Fitting a minibinder to an acetyltransferase surface

The chemical problem at this site was to cover exposed hydrophobic side chains, spread over helices and a strand, while accommodating the charged residues around them. The target was an N-acetyltransferase domain-containing protein from Eubacteriales, and the binder was a 66-residue miniprotein. All structures and binding changes described here were computed, not measured.

Target sequence: MEIRQANRRERKLMKKLYLRAFPKAERKPFSAMCRMAAKGMMEMLVIADQGYLVGLAITARYKDLVLLDYFAVSEVFRGQNYGSRALEMLKKRYEDKRFLLEIETPDEKASNQIQRVHRKNFYLRGGMQETGIRISLCGVPMELMSDGKDVSFEEYHDIYKYAVNPVFARKVVLIGKDVK

Starting binder: MKLNGKKKKVLLKSKNGDYAEVYREGDKLYFKLSVLPKWSKADATGKSDEELIELVMRAFDFDEVV

Here is the predicted structure of the unmutated complex.
């Protein structure tokens, strides 16, 4: 199993998986992310096993920070531990950086609460840690998780400003911060 | 529709001309995407042949069984 930059053919399949795996409201334009990757500000990674594509990871980077923006395993390959194996490889790929991700905040009133809890537990089991930073991403309450290294909201937000899109960055708002 | 070994492959097509060949051997699903050079292998345990065809069609955006 390997994680690497997608080639041109793989990007076509990655786009299909991307559009299938993520609701329209959560999606950044795929071509825009590819342009940012050409500038070295994002990585369009395939998760491959024995030469075939099992999933994707799309990251944004700024200075020593890396945000895991999109992470999915194809539904054809689910139930084979590819997700947890891929997360471990991503943490290794970025071990010299501050590795970050966002999850929807678990909320008993949310219609997708079971999925939120399952996703949070997946990342906790994979060694990601709560930061205490709560954000609104386009109006959706989210929590920032890290690999255990310290990060501020301002540093996290700069990833959106400089590596993603400054217009989108305005939709990323601090809504709470837990005291350590 | 049945996926019964390599001699009874099912062909899938999309509107943009991409295609796939699909077959099953026991608890293993095999498929070849036209855009990639190698066959893919996935777990077929507990799934019907129709469910497996539908999974490949959804995952890779195929519209038609030929």
């Amino acid at each position: 199993m390997e994680i690497r930059q997608a080639n041109r053919r793989e990007r076509k399949l990655m786009k299909k998986l991307y559009l299938r795996a993520f609701p329209k409201a959560e999606r950044k334009p795929f071509s825009a992310m590819c342009r940012m990757a050409a500038k070295g500000m994002m990585e369009m990674l395939v998760i491959a096993d024995q030469g075939y594509l099992v999933g994707l990871a799309i990251t944004a980077r700024y200075k020593d920070l890396v945000l895991l923006d999109y992470f999915a395993v194809s539904e054809v390959f689910r139930g084979q531990n590819y997700g947890s194996r891929a997360l471990e490889m991503l943490k290794k790929r970025y071990e010299d950086k501050r590795f970050l991700l966002e999850i929807e905040t678990p909320d008993e009133k949310a219609s997708n609460q079971i999925q939120r809890v399952h996703r949070k537990n997946f990342y906790l089991r994979g060694g990601m840690q709560e930061t205490g930073i709560r954000i609104s991403l386009c109006g959706v309450p989210m929590e920032l998780m890290s690999d255990g290294k310290d990060v501020s909201f301002e540093e996290y937000h700069d990833i959106y400003k400089y590596a993603v899109n400054p217009v989108f960055a305005r939709k990323v708002v601090l809504i709470g911060k837990d005291v350590k | 529709m049945k996926l019964n070994g390599k001699k009874k492959k099912v062909l899938l097509k999309s509107k943009n001309g991409d295609y796939a060949e699909v077959y099953r051997e026991g608890d293993k699903l095999y498929f070849k995407l036209s855009v990639l050079p190698k066959w893919s292998k996935a777990d077929a345990t507990g799934k019907s042949d129709e469910e497996l065809i539908e999974l490949v069609m959804r995952a890779f955006d195929f519209d038609e069984v030929v």

The target offered L13, Y52, V76 and F77 as nonpolar surface, with K16, R20 and E75 nearby. Each trial mutated the parent sequence, meaning the best design up to that point.

The first trial, L36R/S40I/A42L, changed a loop leucine touching target L13 and strand residues resting on target Y52 and F77. Together the mutations seemed to diminish predicted affinity. No reliable binding geometry emerged, and either the added charge or the added bulk could have been responsible.

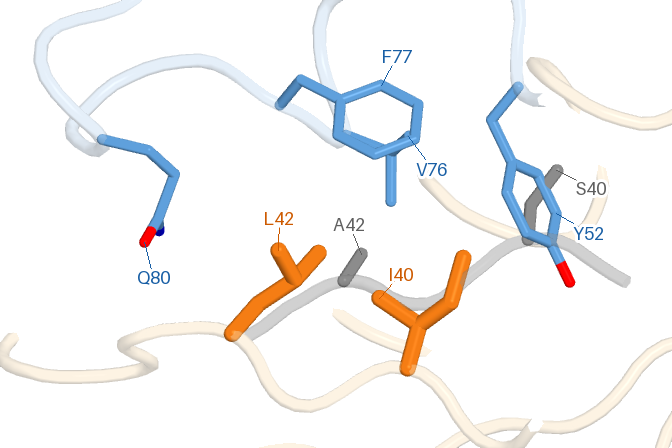
Binder mutations A42L and S40I near target Y52, V76, F77 and Q80, with old side chains gray, new ones orange and target residues blue. The close-ups each come from a single predicted structure, whose polar contacts are dashed; the text counts only contacts that most of the models share.

D18S replaced a strand aspartate that formed a salt bridge with target K16. For this variant, computed binding deteriorated. Its placement became uncertain, plausibly because a short, neutral serine could not pair with the lysine's charge.

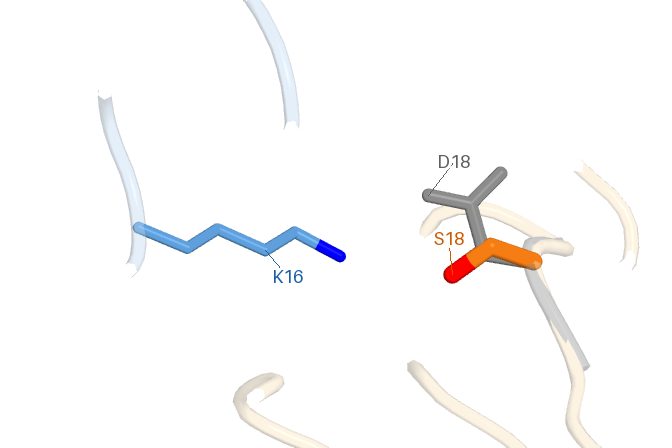
D18S beside target K16, with the variant overlaid on the parent's pose.

F31I altered a strand phenylalanine lying against target V76 and F77. The prediction was poorer binding. The complex could not be modelled with confidence, suggesting that a branched aliphatic side chain could not stand in for the broad ring.

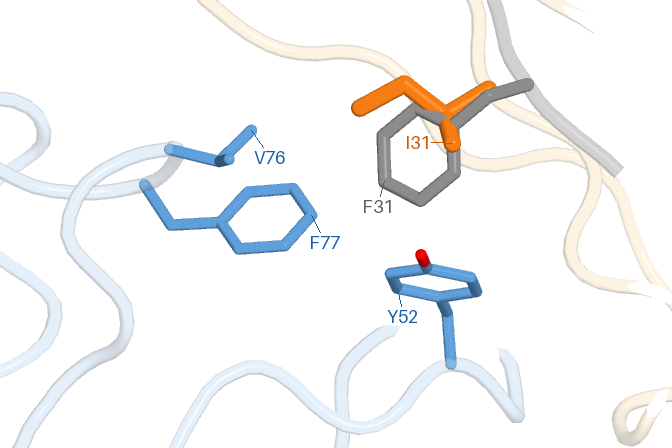
F31I with target Y52, V76 and F77.

A59I enlarged a helix alanine that only grazed target S74, E75 and V76. The sequence was predicted to bind about as tightly as its parent, which was retained. However, the binder adopted a different pose, with I59 against target I114, Q115 and H118 and a backbone hydrogen bond to H118. The tie therefore did not show that isoleucine fitted the original site.

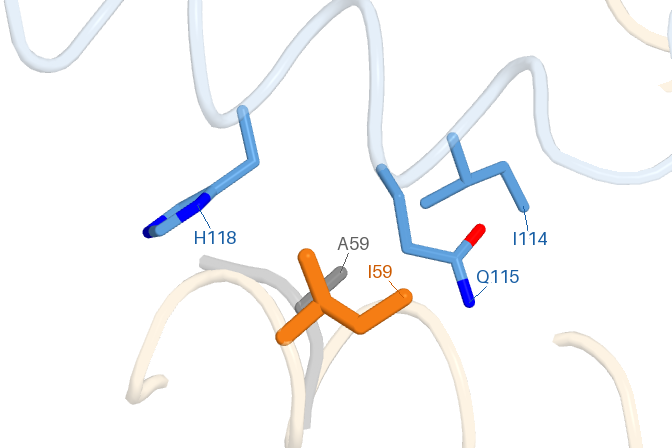
A59I with target I114, Q115 and H118, the old binder overlaid on the new pose.

D61Q changed a loop aspartate in contact with target K16. It seemed to enhance predicted affinity and entered the parent sequence. Q61 kept that contact and hydrogen-bonded to the backbone of K16, while binder A59 settled against target E75. The longer side chain probably reached a backbone partner that aspartate could not.

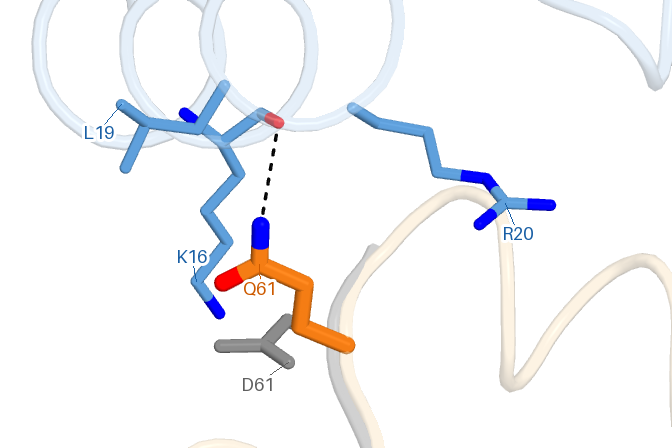
D61Q with target K16, L19 and R20.

K7R/S40Y/Q61E combined changes to a loop lysine with no lasting target contact, the serine on target Y52, and the glutamine bonded to target K16. Modelled binding deteriorated, and no dependable pose was found. Glutamate lacks glutamine's hydrogen-bond donor and tyrosine might have crowded Y52, but these effects could not be separated.

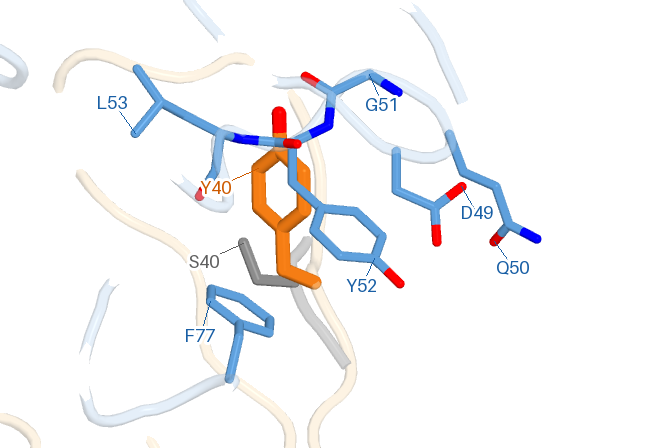
S40Y near target Q50, Y52 and F77, overlaid on the parent's pose.

F31G/L33I/K41R changed strand residues that covered target V76 and F77, touched target L13, and made a backbone hydrogen bond to target Y52, respectively. The computed result was much poorer binding, without a trustworthy pose. Losing the ring was a reasonable suspect given F31I, although the other mutations may have contributed.

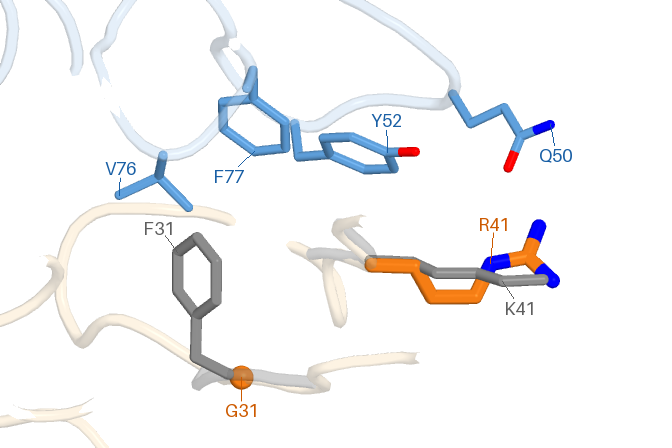
K41R and F31G with target Q50, Y52, V76 and F77, overlaid on the parent's pose.

A42G removed the methyl group that sat against target F77. This sequence was predicted to bind far more loosely, and its position on the target was unresolved. Glycine probably both left a gap and made the strand more flexible.

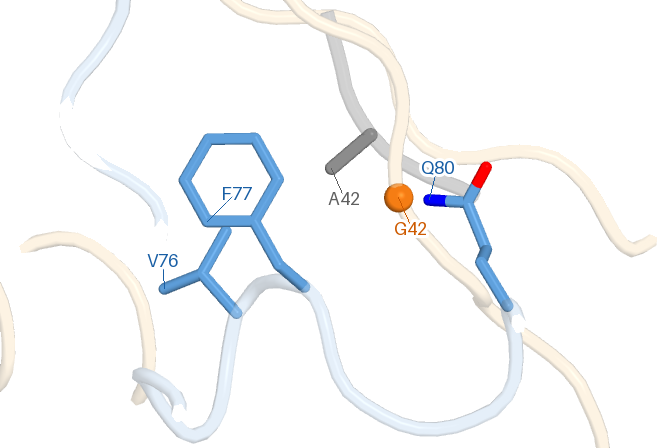
A42G with target V76, F77 and Q80.

K38V replaced a loop lysine that brushed target Q50 and G51. It seemed to enhance predicted affinity greatly and was carried forward. V38 lay against target Y52, so a compact hydrophobic group apparently suited that ring better than a long, charged one. The gain came even though binder Q61 lost its hydrogen bond to target K16.

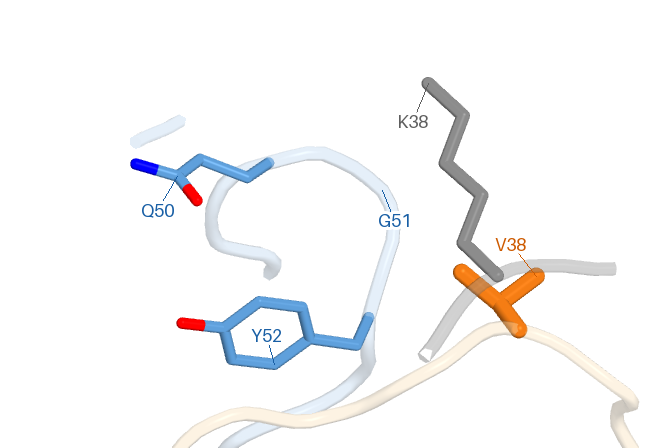
K38V with target Q50, G51 and Y52.

A59Y put an aromatic ring on the helix where alanine now touched target E75. Computed binding deteriorated sharply. No convincing complex formed, which suggested too little room for tyrosine.

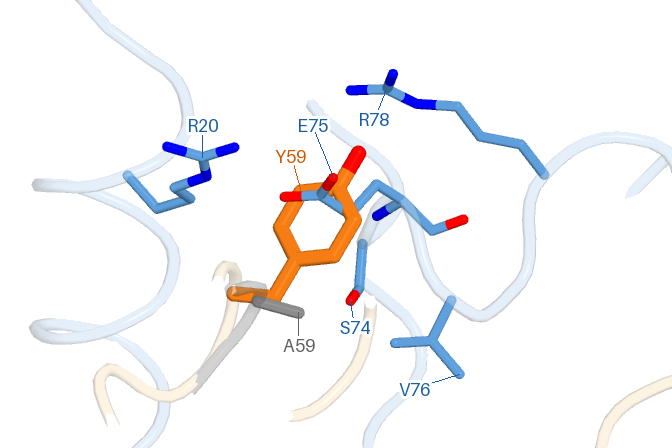
A59Y near target R20, E75 and V76, overlaid on the parent's pose.

V38L lengthened the loop side chain resting on target Y52. The model indicated poorer binding. L38 lost the tyrosine and only skimmed target G51. Since both lysine and leucine fared worse than valine, shape seemed to matter as well as hydrophobicity.

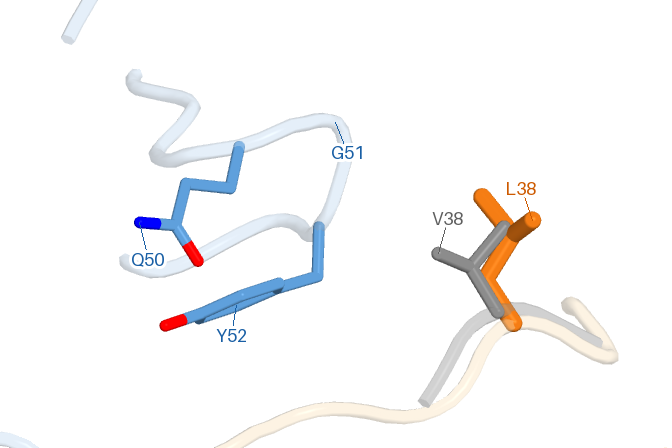
V38L with target Q50, G51 and Y52.

L36D/P37A/S40T altered the leucine touching target E10 and L13, the loop proline on target R9, and the serine on target Y52. The sequence was predicted to bind much more loosely, with no settled orientation. Aspartate might have been repelled by E10, and losing proline might have loosened the loop, but neither was tested alone.

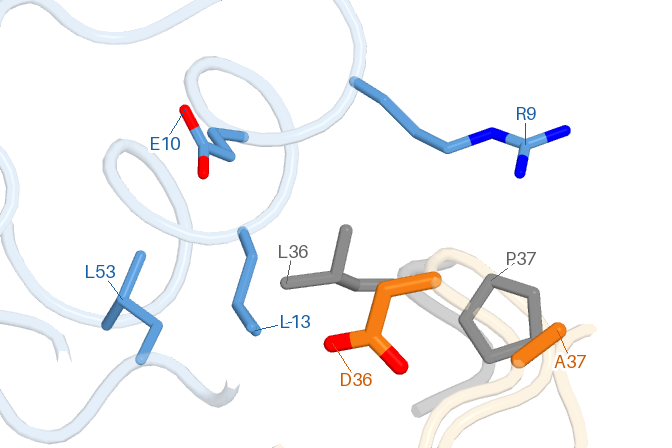
L36D and P37A with target R9, E10, L13 and L53, overlaid on the parent's pose.

L29I/V35I/L36Q changed a strand leucine that scarcely reached target V76, a loop valine on target L13, and the leucine on target E10 and L13. The set seemed to enhance predicted affinity and joined the parent sequence. I29 made no steady target contact, while I35 spanned target L13 and K16. Q36 touched target L13 and Y52 and hydrogen-bonded to the backbone of target L53. The loop's wider coverage and new polar anchor offered a likely explanation, though no individual mutation could be credited.

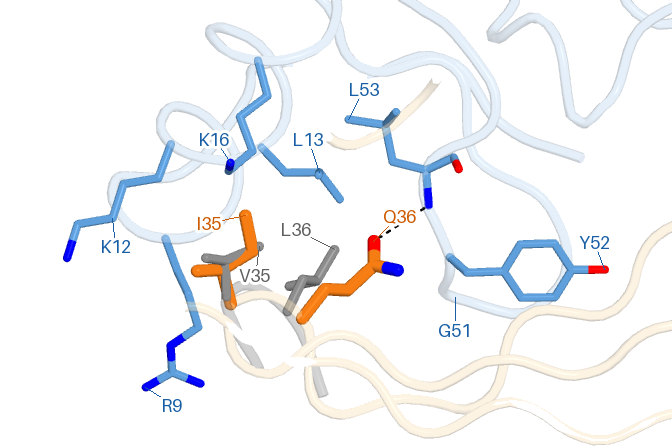
L36Q and V35I near target L13, K16, Y52 and L53.

V56M extended a helix valine at the fringe of target V76. Predicted binding persisted essentially unchanged, so the mutation was not kept. Methionine did reach V76, but the contact perhaps only offset the cost of ordering a flexible side chain.

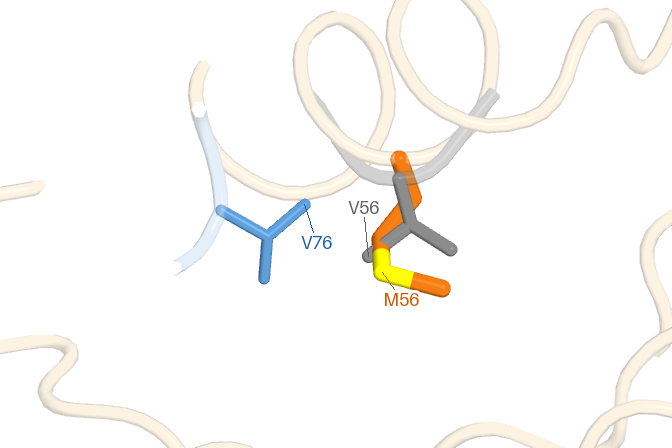
V56M with target V76.

A59F again replaced the helix alanine next to target E75. The prediction was far poorer binding, with no credible pose. Phenylalanine and tyrosine behaving alike pointed to bulk rather than the hydroxyl, consistent with isoleucine having shifted the binder elsewhere.

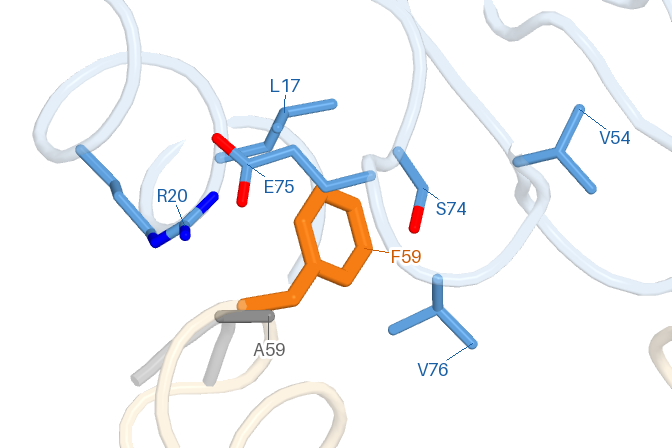
A59F near target R20, S74, E75 and V76.

F31W/I35D/A42M changed the phenylalanine on target V76 and F77, the isoleucine on target L13 and K16, and the alanine on target F77. This sequence was predicted to bind far more loosely and could not be placed reliably. Crowding near F77 and a charge against L13 were both plausible causes.

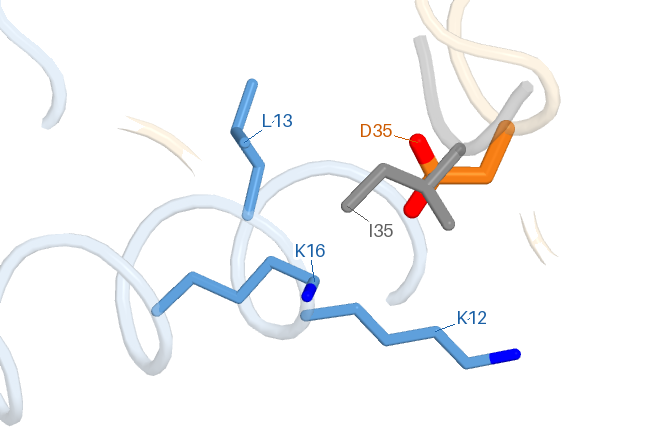
I35D with target K12, L13 and K16, overlaid on the parent's pose.

R58Q neutralized a helix arginine that formed a salt bridge with target E75 but also pressed against the like-charged target R20. It seemed to leave predicted affinity intact and was not adopted. Q58 made a backbone hydrogen bond to R20, while the salt bridge disappeared, as did a contact between binder F60 and target V76. Relief of repulsion may have balanced those losses.

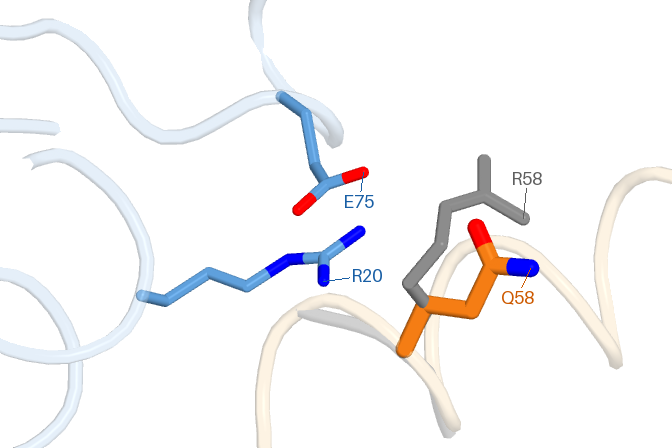
R58Q with target R20 and E75.

The best design overall carried L29I/V35I/L36Q/K38V/D61Q. It was predicted to bind far better than the starting binder, with a confidently modelled interface.

Final binder: MKLNGKKKKVLLKSKNGDYAEVYREGDKIYFKLSIQPVWSKADATGKSDEELIELVMRAFQFDEVV

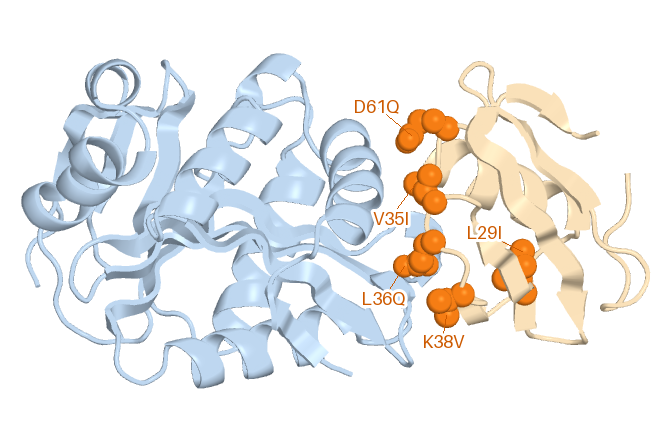
The final complex, with the target pale blue, the binder pale orange and side chains differing from the start shown as orange spheres.

The predictions favored a closely fitted hydrophobic center: binder F31 over target V76 and F77, a small alanine at 42 against target F77, and L33, I35 and F60 around target L13. Polar support came from binder D18 pairing with target K16, and from hydrogen bonds involving backbone atoms between binder Q36 and target L53, binder K41 and target Y52, and binder D43 and target Q80. Valine at binder position 38 and glutamine at 61 were also favored, although neither remained among the final model's main contacts, so their lasting roles were uncertain. Methionine at 56 and glutamine at 58 were tolerated without benefit.

The predictions argued against removing the binder's charge at 18, its ring at 31 or its methyl at 42, and against leucine at 38 or aromatic bulk at 59, where alanine fitted beside target E75. Charged residues at 35 or 36, and larger ones at 40 or 42, appeared only in combinations predicted to weaken binding, so the case against each was less certain.